Q: How can a nanobody grip a surface that combines a strand edge, a partly greasy helix and arginine-rich loops?

A: It has to match backbone hydrogen bonds, nonpolar packing and charge at once. That is the problem posed by this site on the Mth938 domain-containing protein. All structures and effects here are computed, and real binding may differ.

Q: The target sequence is: MTSPTVKALSWGIMEIPDVGNGKDFKLWPGGGREWNWGETGTRHRPGIQVSDIEELITKGATVVVLSRGFENKLRVDAGVLDYLADKNVSVHIAATPEAVTMYNSLAGTTLVGGLFHSTC

The starting nanobody is: QVQLVESGGSLVQPGGSLRLSCAASGRTFSIFIFGWFRQAPGKEREFVAAIKWSDGSTNYADSAKGRFTLSRDNTKNTVYLQMNSLKPDDTAVYYCAATPYIEFSPDDEDYAYWGQGTQVTVSS

Predicted starting complex, target first:
Amino acid sequence: MTSPTVKALSWGIMEIPDVGNGKDFKLWPGGGREWNWGETGTRHRPGIQVSDIEELITKGATVVVLSRGFENKLRVDAGVLDYLADKNVSVHIAATPEAVTMYNSLAGTTLVGGLFHSTC
Amino acid sequence: QVQLVESGGSLVQPGGSLRLSCAASGRTFSIFIFGWFRQAPGKEREFVAAIKWSDGSTNYADSAKGRFTLSRDNTKNTVYLQMNSLKPDDTAVYYCAATPYIEFSPDDEDYAYWGQGTQVTVSS
Repeated sequence: MTSPTVKALSWGIMEIPDVGNGKDFKLWPGGGREWNWGETGTRHRPGIQVSDIEELITKGATVVVLSRGFENKLRVDAGVLDYLADKNVSVHIAATPEAVTMYNSLAGTTLVGGLFHSTC
Repeated sequence: QVQLVESGGSLVQPGGSLRLSCAASGRTFSIFIFGWFRQAPGKEREFVAAIKWSDGSTNYADSAKGRFTLSRDNTKNTVYLQMNSLKPDDTAVYYCAATPYIEFSPDDEDYAYWGQGTQVTVSS
């Protein structure tokens, strides 16, 4: 039930040994997958939606880290904050390099999930 | 239910001082950044200053540097803006705002929660 860690990060690529290599990912305790924004219609504005987060909660995350991209272009829809508070799930939102650092620091000791975007 | 309530706005003379307060409630704010914005009649809302709740670090707009000081009081869930050497150009409605983003931003669109504002008037 350990959350997979991000081994490497650069513009447009994340390397996650137990999950794969790609641009965008959902990660949760015990697994992860590539994150396809088309599944929920997500765009940079208004940003990450509740429908993007629900899978992390279903997979058991009690803490989530949300990345905004390298240039902070990805927003987080206001409804996400209320949704996570109602579920008693802690949230951290940061640019992708800092988000990855924070996520990796939590992955060994908490049920952390994350949404990661490795471009703008 | 999150609420931000500003207080302390009043009429002051040029050169005077004023302390604004922003009382926050309805959730824990330990990871939040609190910002002050202001809007004068006929002008766009502009960033004044922000403080990280976690470590008390601050970021000031050029117009505020050297005259305004932010602080916070954990026991009261309150942020303070101490404004010194006030000028007529500081006349505005001052708004408190909060964002869960970990990085400072002068962009009002990055702030999720807003107060209703408190009026500051600087005139002789």

How do they meet?

A: Numbering runs sequentially along each chain, with no antibody scheme. The binder's CDR3 reaches the target's helical L81, strand residue I93 and loop arginines R45, R68 and R75, while CDR1 touches target V91. Substituted residues always belong to the binder, and their contact partners to the target.

Q: The first step is R27K with P100A. R27 in CDR1 grazes L81 and A85; P100 in CDR3 packs against L81 and I93. Is predicted binding increased, decreased or unchanged?

A: Essentially unchanged, so the starting design remains the current lead. K27 grazes A85 and N88, and A100 keeps only L81. Binder Q1 gains target D82 while binder I31 loses target V91, perhaps an even trade.

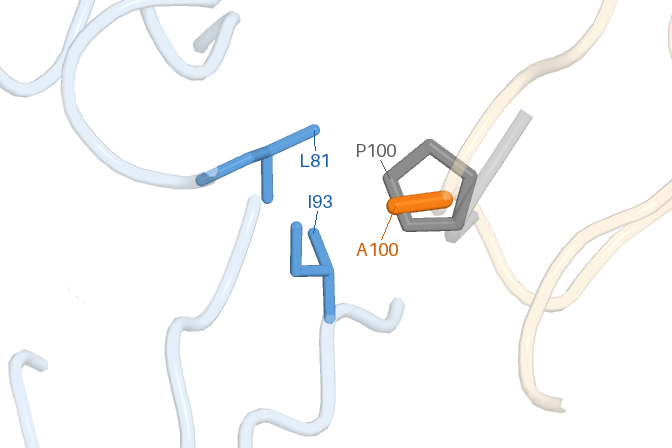
P100A beside target L81 and I93, with the old side chain gray, the new one orange and target residues blue. These views use one predicted model apiece and draw its polar contacts as dashes; a bond that most other predictions lack is treated as absent in the text.

Q: Next come I31L, K52Q and P106G. I31 rests on V91; K52 in CDR2 and P106 in CDR3 have no lasting partners. Is predicted binding lower or higher?

A: Much lower, with no reliable pose. Glycine may loosen CDR3, but the cause is unresolved.

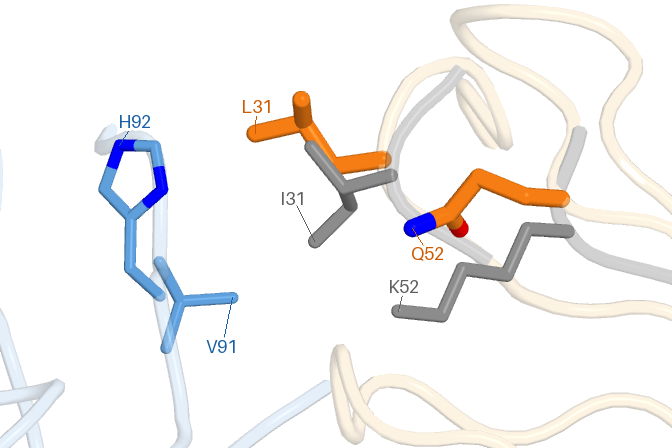
I31L and K52Q with target V91 and H92.

Q: Consider R27L, P100A and I102F. R27 and P100 sit as before; I102 in CDR3 pairs backbones with I93 and packs against A94 and E98. Is this a predicted affinity gain?

A: Yes, a large one, and it becomes the current lead. L27 makes no steady contact and A100 keeps L81. F102 retains its partners and reaches helical M102, while binder E103 settles against target A94 and A95, easing its repulsion with E98. Better nonpolar coverage may contribute.

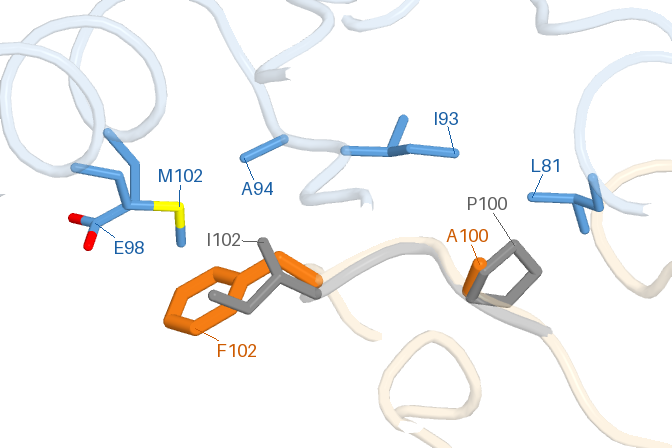
I102F and P100A among target L81, I93, A94, E98 and M102.

Q: Take W53L, Y101V and F102I. W53 in CDR2 has no steady partner, Y101 in CDR3 lies against R68, V76 and I93 and hydrogen-bonds to V76's backbone, and F102 covers A94, E98 and M102. Should we expect a gain in binding?

A: No, a large predicted loss. L53 stays uninvolved, V101 keeps only I93, and I102 trades E98 and M102 for H92. Valine may be too short here.

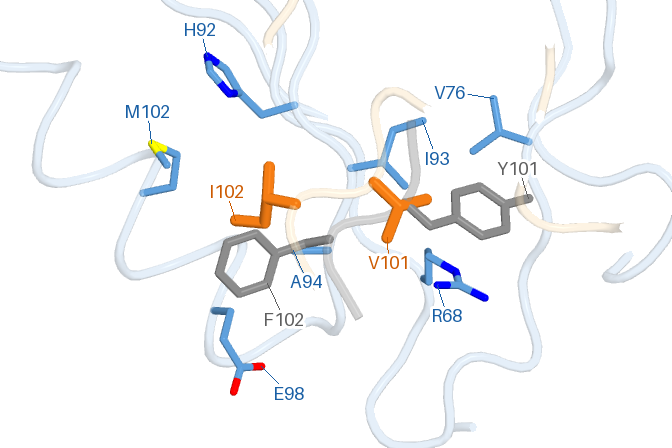
F102I and Y101V with target R68, V76, I93 and M102.

Q: Would Y101E, E103I and E109Q, all in CDR3, disrupt binding? Y101 spans R68, V76 and I93, E103 touches A94 and A95, and E109 forms salt bridges with R45 and R75.

A: Yes, severely in the prediction, leaving no trustworthy pose. Acidic glutamate may suit I93 poorly, and glutamine cannot form salt bridges.

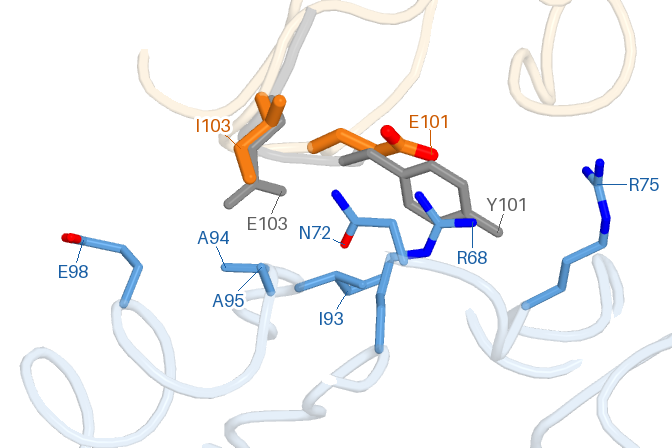
Y101E and E103I overlaid on the earlier pose, near target R68, I93 and A95.

Q: Do S30D, Y101S and F102Y do anything to binding? S30 in CDR1 brushes V91, while Y101 and F102 both engage I93.

A: Yes, predicted binding weakens greatly, and no dependable pose emerges. Each substitution adds polarity or removes nonpolar surface, which may hurt along this strand.

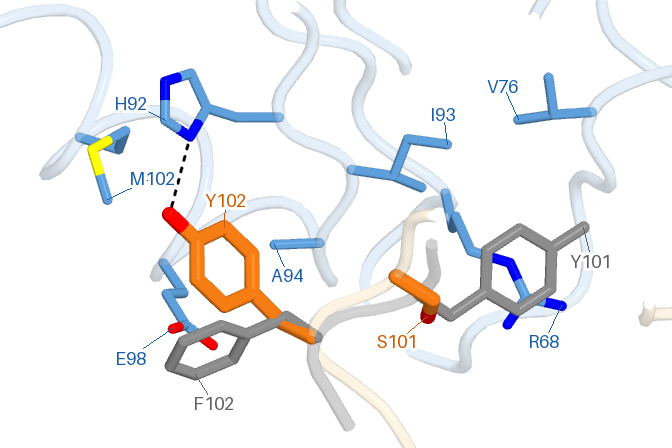
F102Y and Y101S with target R68, I93, A94 and M102.

Q: How would you classify S30G, A100S and Y113S? S30 brushes V91; A100 and Y113, at the base of CDR3, both press on L81.

A: Predicted binding is sharply decreased, and the placement is uncertain. Small, polar serines probably cover a leucine poorly.

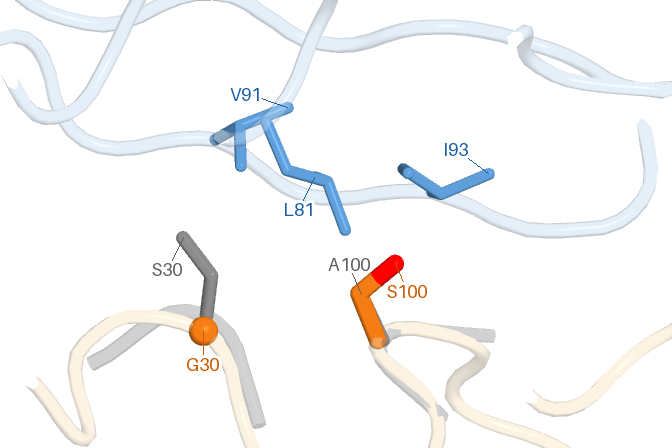
A100S and S30G overlaid on the earlier pose, by target L81, V91 and I93.

Q: S30 skims V91, F102 covers A94, E98 and M102, and Y113 covers L81. Is binding lower or higher after S30V, F102W and Y113R?

A: Lower, by prediction. V30 still only skims V91, W102 adds packing on H92 and I93, and R113 exchanges L81 for a salt bridge with D82. Binder E103 again nears target E98. That repulsion and the uncovered leucine may outweigh the additions.

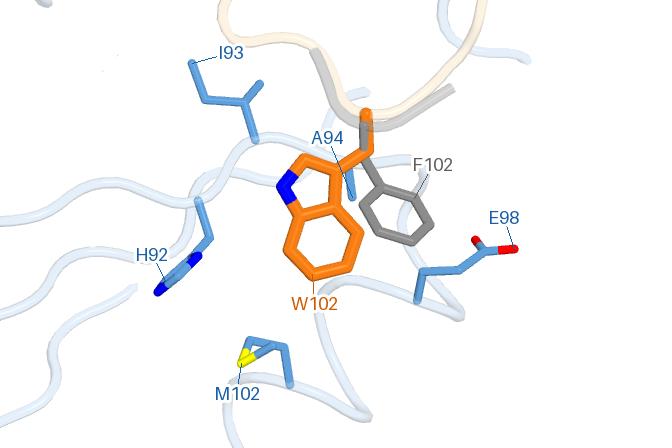
F102W against target H92, I93, A94, E98 and M102.

Q: Do A100P, D110W and Y113R gain affinity? A100 and Y113 touch L81, and D110 in CDR3 pairs its charge with R68 and R75.

A: No, predicted affinity falls steeply. The binder adopts another pose, with P100 at L84, A85 and V91, W110 on L81 and I93, and R113 bridging to D82 and D86. Losing the acid may help release CDR3 from the arginines.

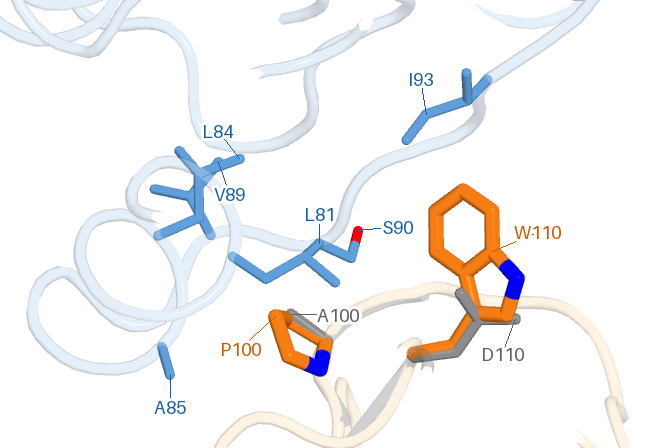
A100P and D110W, old binder overlaid on the new pose, with target L81, A85 and I93.

Q: Now L27K, W53L and F102I. L27 and W53 lack steady partners, while F102 covers A94, E98 and M102. Is this a gain-of-binding variant?

A: Yes, it gains predicted binding and becomes the current lead. K27 packs on A85 and hydrogen-bonds to its backbone and to N88. L53 remains uninvolved, and I102 touches H92, A94 and M102. Binder F29 gains target N88 and V89, though binder Y101 loses V76. W53L and F102I also accompanied Y101V, so that earlier loss likely reflects the valine, the absent lysine, or both.

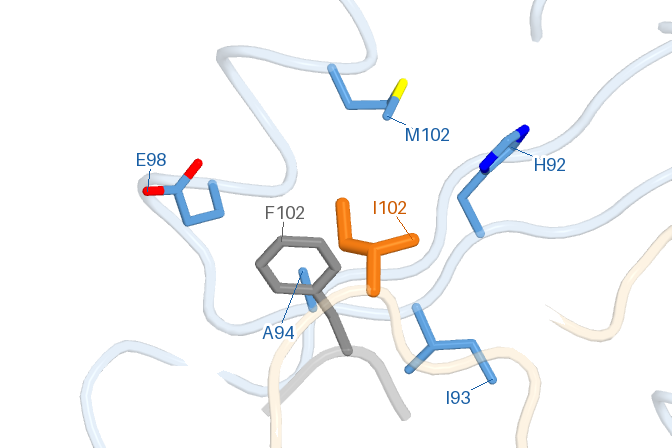
F102I beside target H92, A94 and M102.

Q: Would F32Y and Y101L disrupt binding? F32 in CDR1 lies on H92; Y101 now hydrogen-bonds to R68 and packs against R68 and I93.

A: No, predicted binding improves, making this the current lead. Y32 packs on V91 and H92 and hydrogen-bonds to V91's backbone and to H92. L101 keeps only I93, and binder Y113 gains a hydrogen bond to target D82. The added hydroxyl plausibly secures the strand, though neither substitution is isolated.

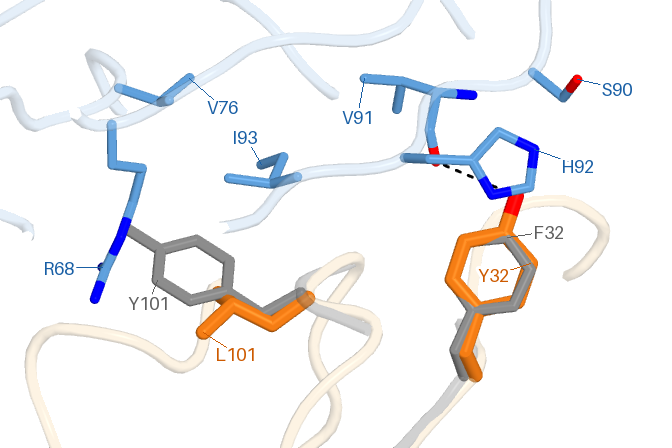
F32Y and Y101L with target R68, V91, H92 and I93.

Q: F29 in CDR1 spreads over A85, N88, V89 and S90, and I102 sits on H92, A94 and M102. Do F29L and I102Y have any effect?

A: Yes, predicted binding is far weaker, with no credible pose. Leucine may underfill the phenylalanine's place, or tyrosine's hydroxyl may fit badly near M102.

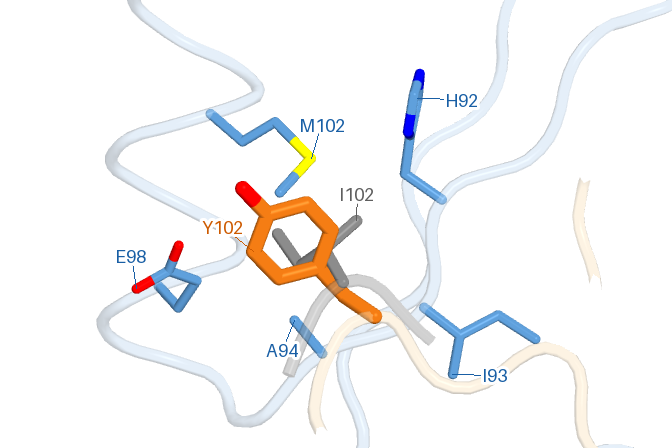
I102Y near target H92, A94 and M102.

Q: Classify K27Y, D107W and E109W. K27 hydrogen-bonds to A85 and N88; in CDR3, D107 bridges to R75, and E109 to R45 and R75.

A: Predicted binding is decreased. Y27 merely packs on A85, W107 has no steady partner, and W109 lies against R75. Binder D110 also loses its bridge to target R75. Packing seems not to repay all these polar losses.

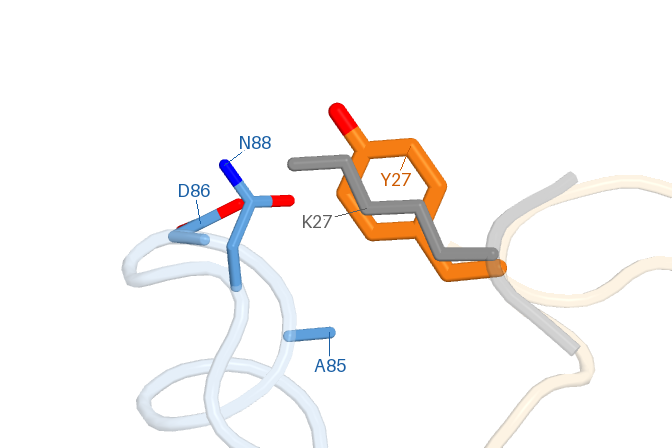
K27Y beside target A85, D86 and N88.

Q: S30 now hydrogen-bonds to V91's backbone, A112 in CDR3 grazes L81, and Y113 contacts L81 and D82. Is binding lower or higher with S30R, A112V and Y113G?

A: Far lower in the prediction, without a settled pose. Arginine may crowd the strand, and glycine has no side chain to cover L81.

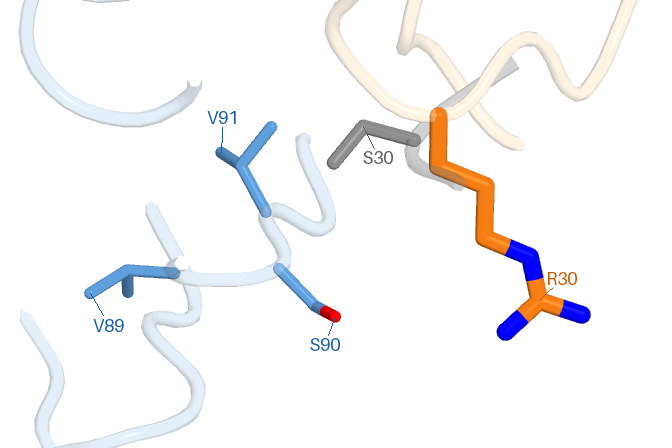
S30R with target V89, S90 and V91.

Q: Do F29L, Y32F and E103S gain affinity? F29 spans A85 and N88 through S90, Y32 bonds to V91 and H92, and E103 sits against the like-charged E98.

A: No, predicted affinity drops greatly. S103 hydrogen-bonds to E98, but L29 and F32 both disengage, and binder K27 and S30 lose hydrogen bonds to target N88 and V91. The CDR1 contacts appear to support one another.

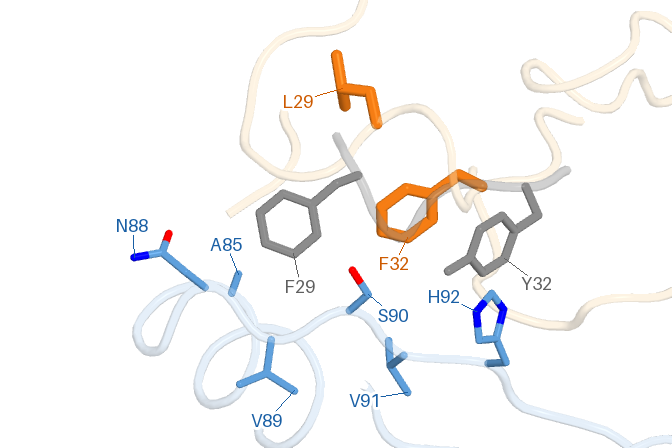
F29L and Y32F along target A85, N88, V91 and H92.

Q: Should K27R, Y32F and L101D count as gaining binding? K27 bonds to A85 and N88, Y32 to V91 and H92, and L101 packs on I93.

A: No, they lose a great deal of predicted binding. R27 keeps only its packing on A85, F32 disengages, and D101 leaves I93 for a salt bridge with R68. That bridge apparently cannot replace the lost hydrogen bonds and packing.

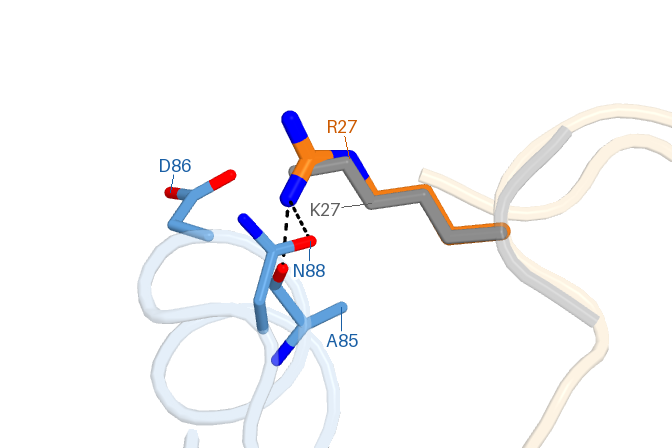
K27R beside target A85, D86 and N88.

Q: Would L101R and E109W disrupt binding? L101 touches I93, and E109 bridges to R45 and R75.

A: No, predicted binding looks undisturbed, and the current lead stays. R101 packs on I93 despite nearing the positive R68, and W109 lies on R75. Binder D110 loses its bridge to target R75, while binder E103 gains A94 and A95, possibly compensating. Arginine's aliphatic stem may stand in for leucine.

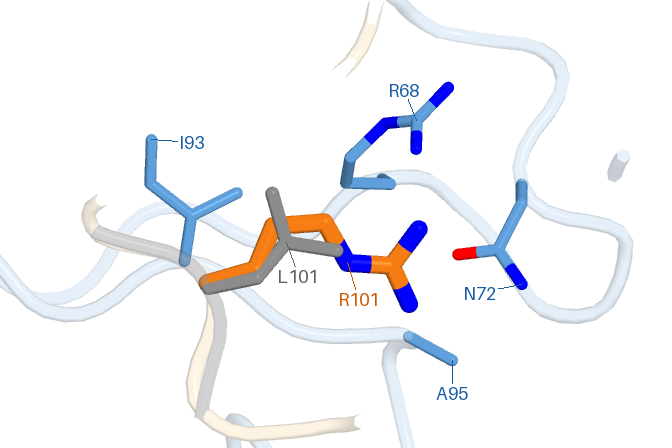
L101R with target R68, N72, I93 and A95.

Q: Which design is best overall?

A: The one from the F32Y and Y101L step. It differs from the start by R27K, F32Y, W53L, P100A and Y101L, and is predicted to bind far better, with a confidently modelled interface.

Its sequence is: QVQLVESGGSLVQPGGSLRLSCAASGKTFSIYIFGWFRQAPGKEREFVAAIKLSDGSTNYADSAKGRFTLSRDNTKNTVYLQMNSLKPDDTAVYYCAATALIEFSPDDEDYAYWGQGTQVTVSS

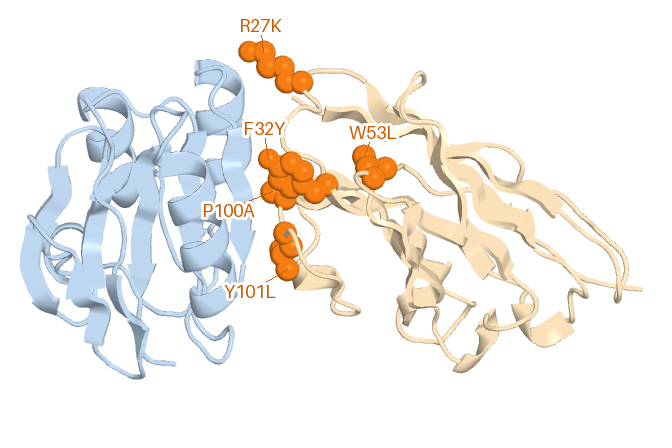
The final complex, target pale blue and binder pale orange, with side chains that differ from the start as orange spheres.

Q: What does this target want from a binder?

A: The predictions favor backbone pairing with target I93 through binder positions 100 and 102. Alanine suits 100, isoleucine or phenylalanine suits 102, and 101 seems to need a side chain long and nonpolar enough to cover I93.

In CDR1, they favor K27 bonding to target A85 and N88, F29 lying across the neighboring loop, and the hydroxyls of S30 and Y32 meeting V91's backbone. Binder Y113 covers target L81 and bonds to D82. Acids at binder 107, 109 and 110 complement the target's arginines, though 109 appears negotiable.

They disfavor variants with short or acidic residues at 101, tyrosine at 102, or replacements for F29, Y32 or Y113, and new salt bridges bought by giving up packing. Because the substitutions come in groups, each individual preference remains an inference.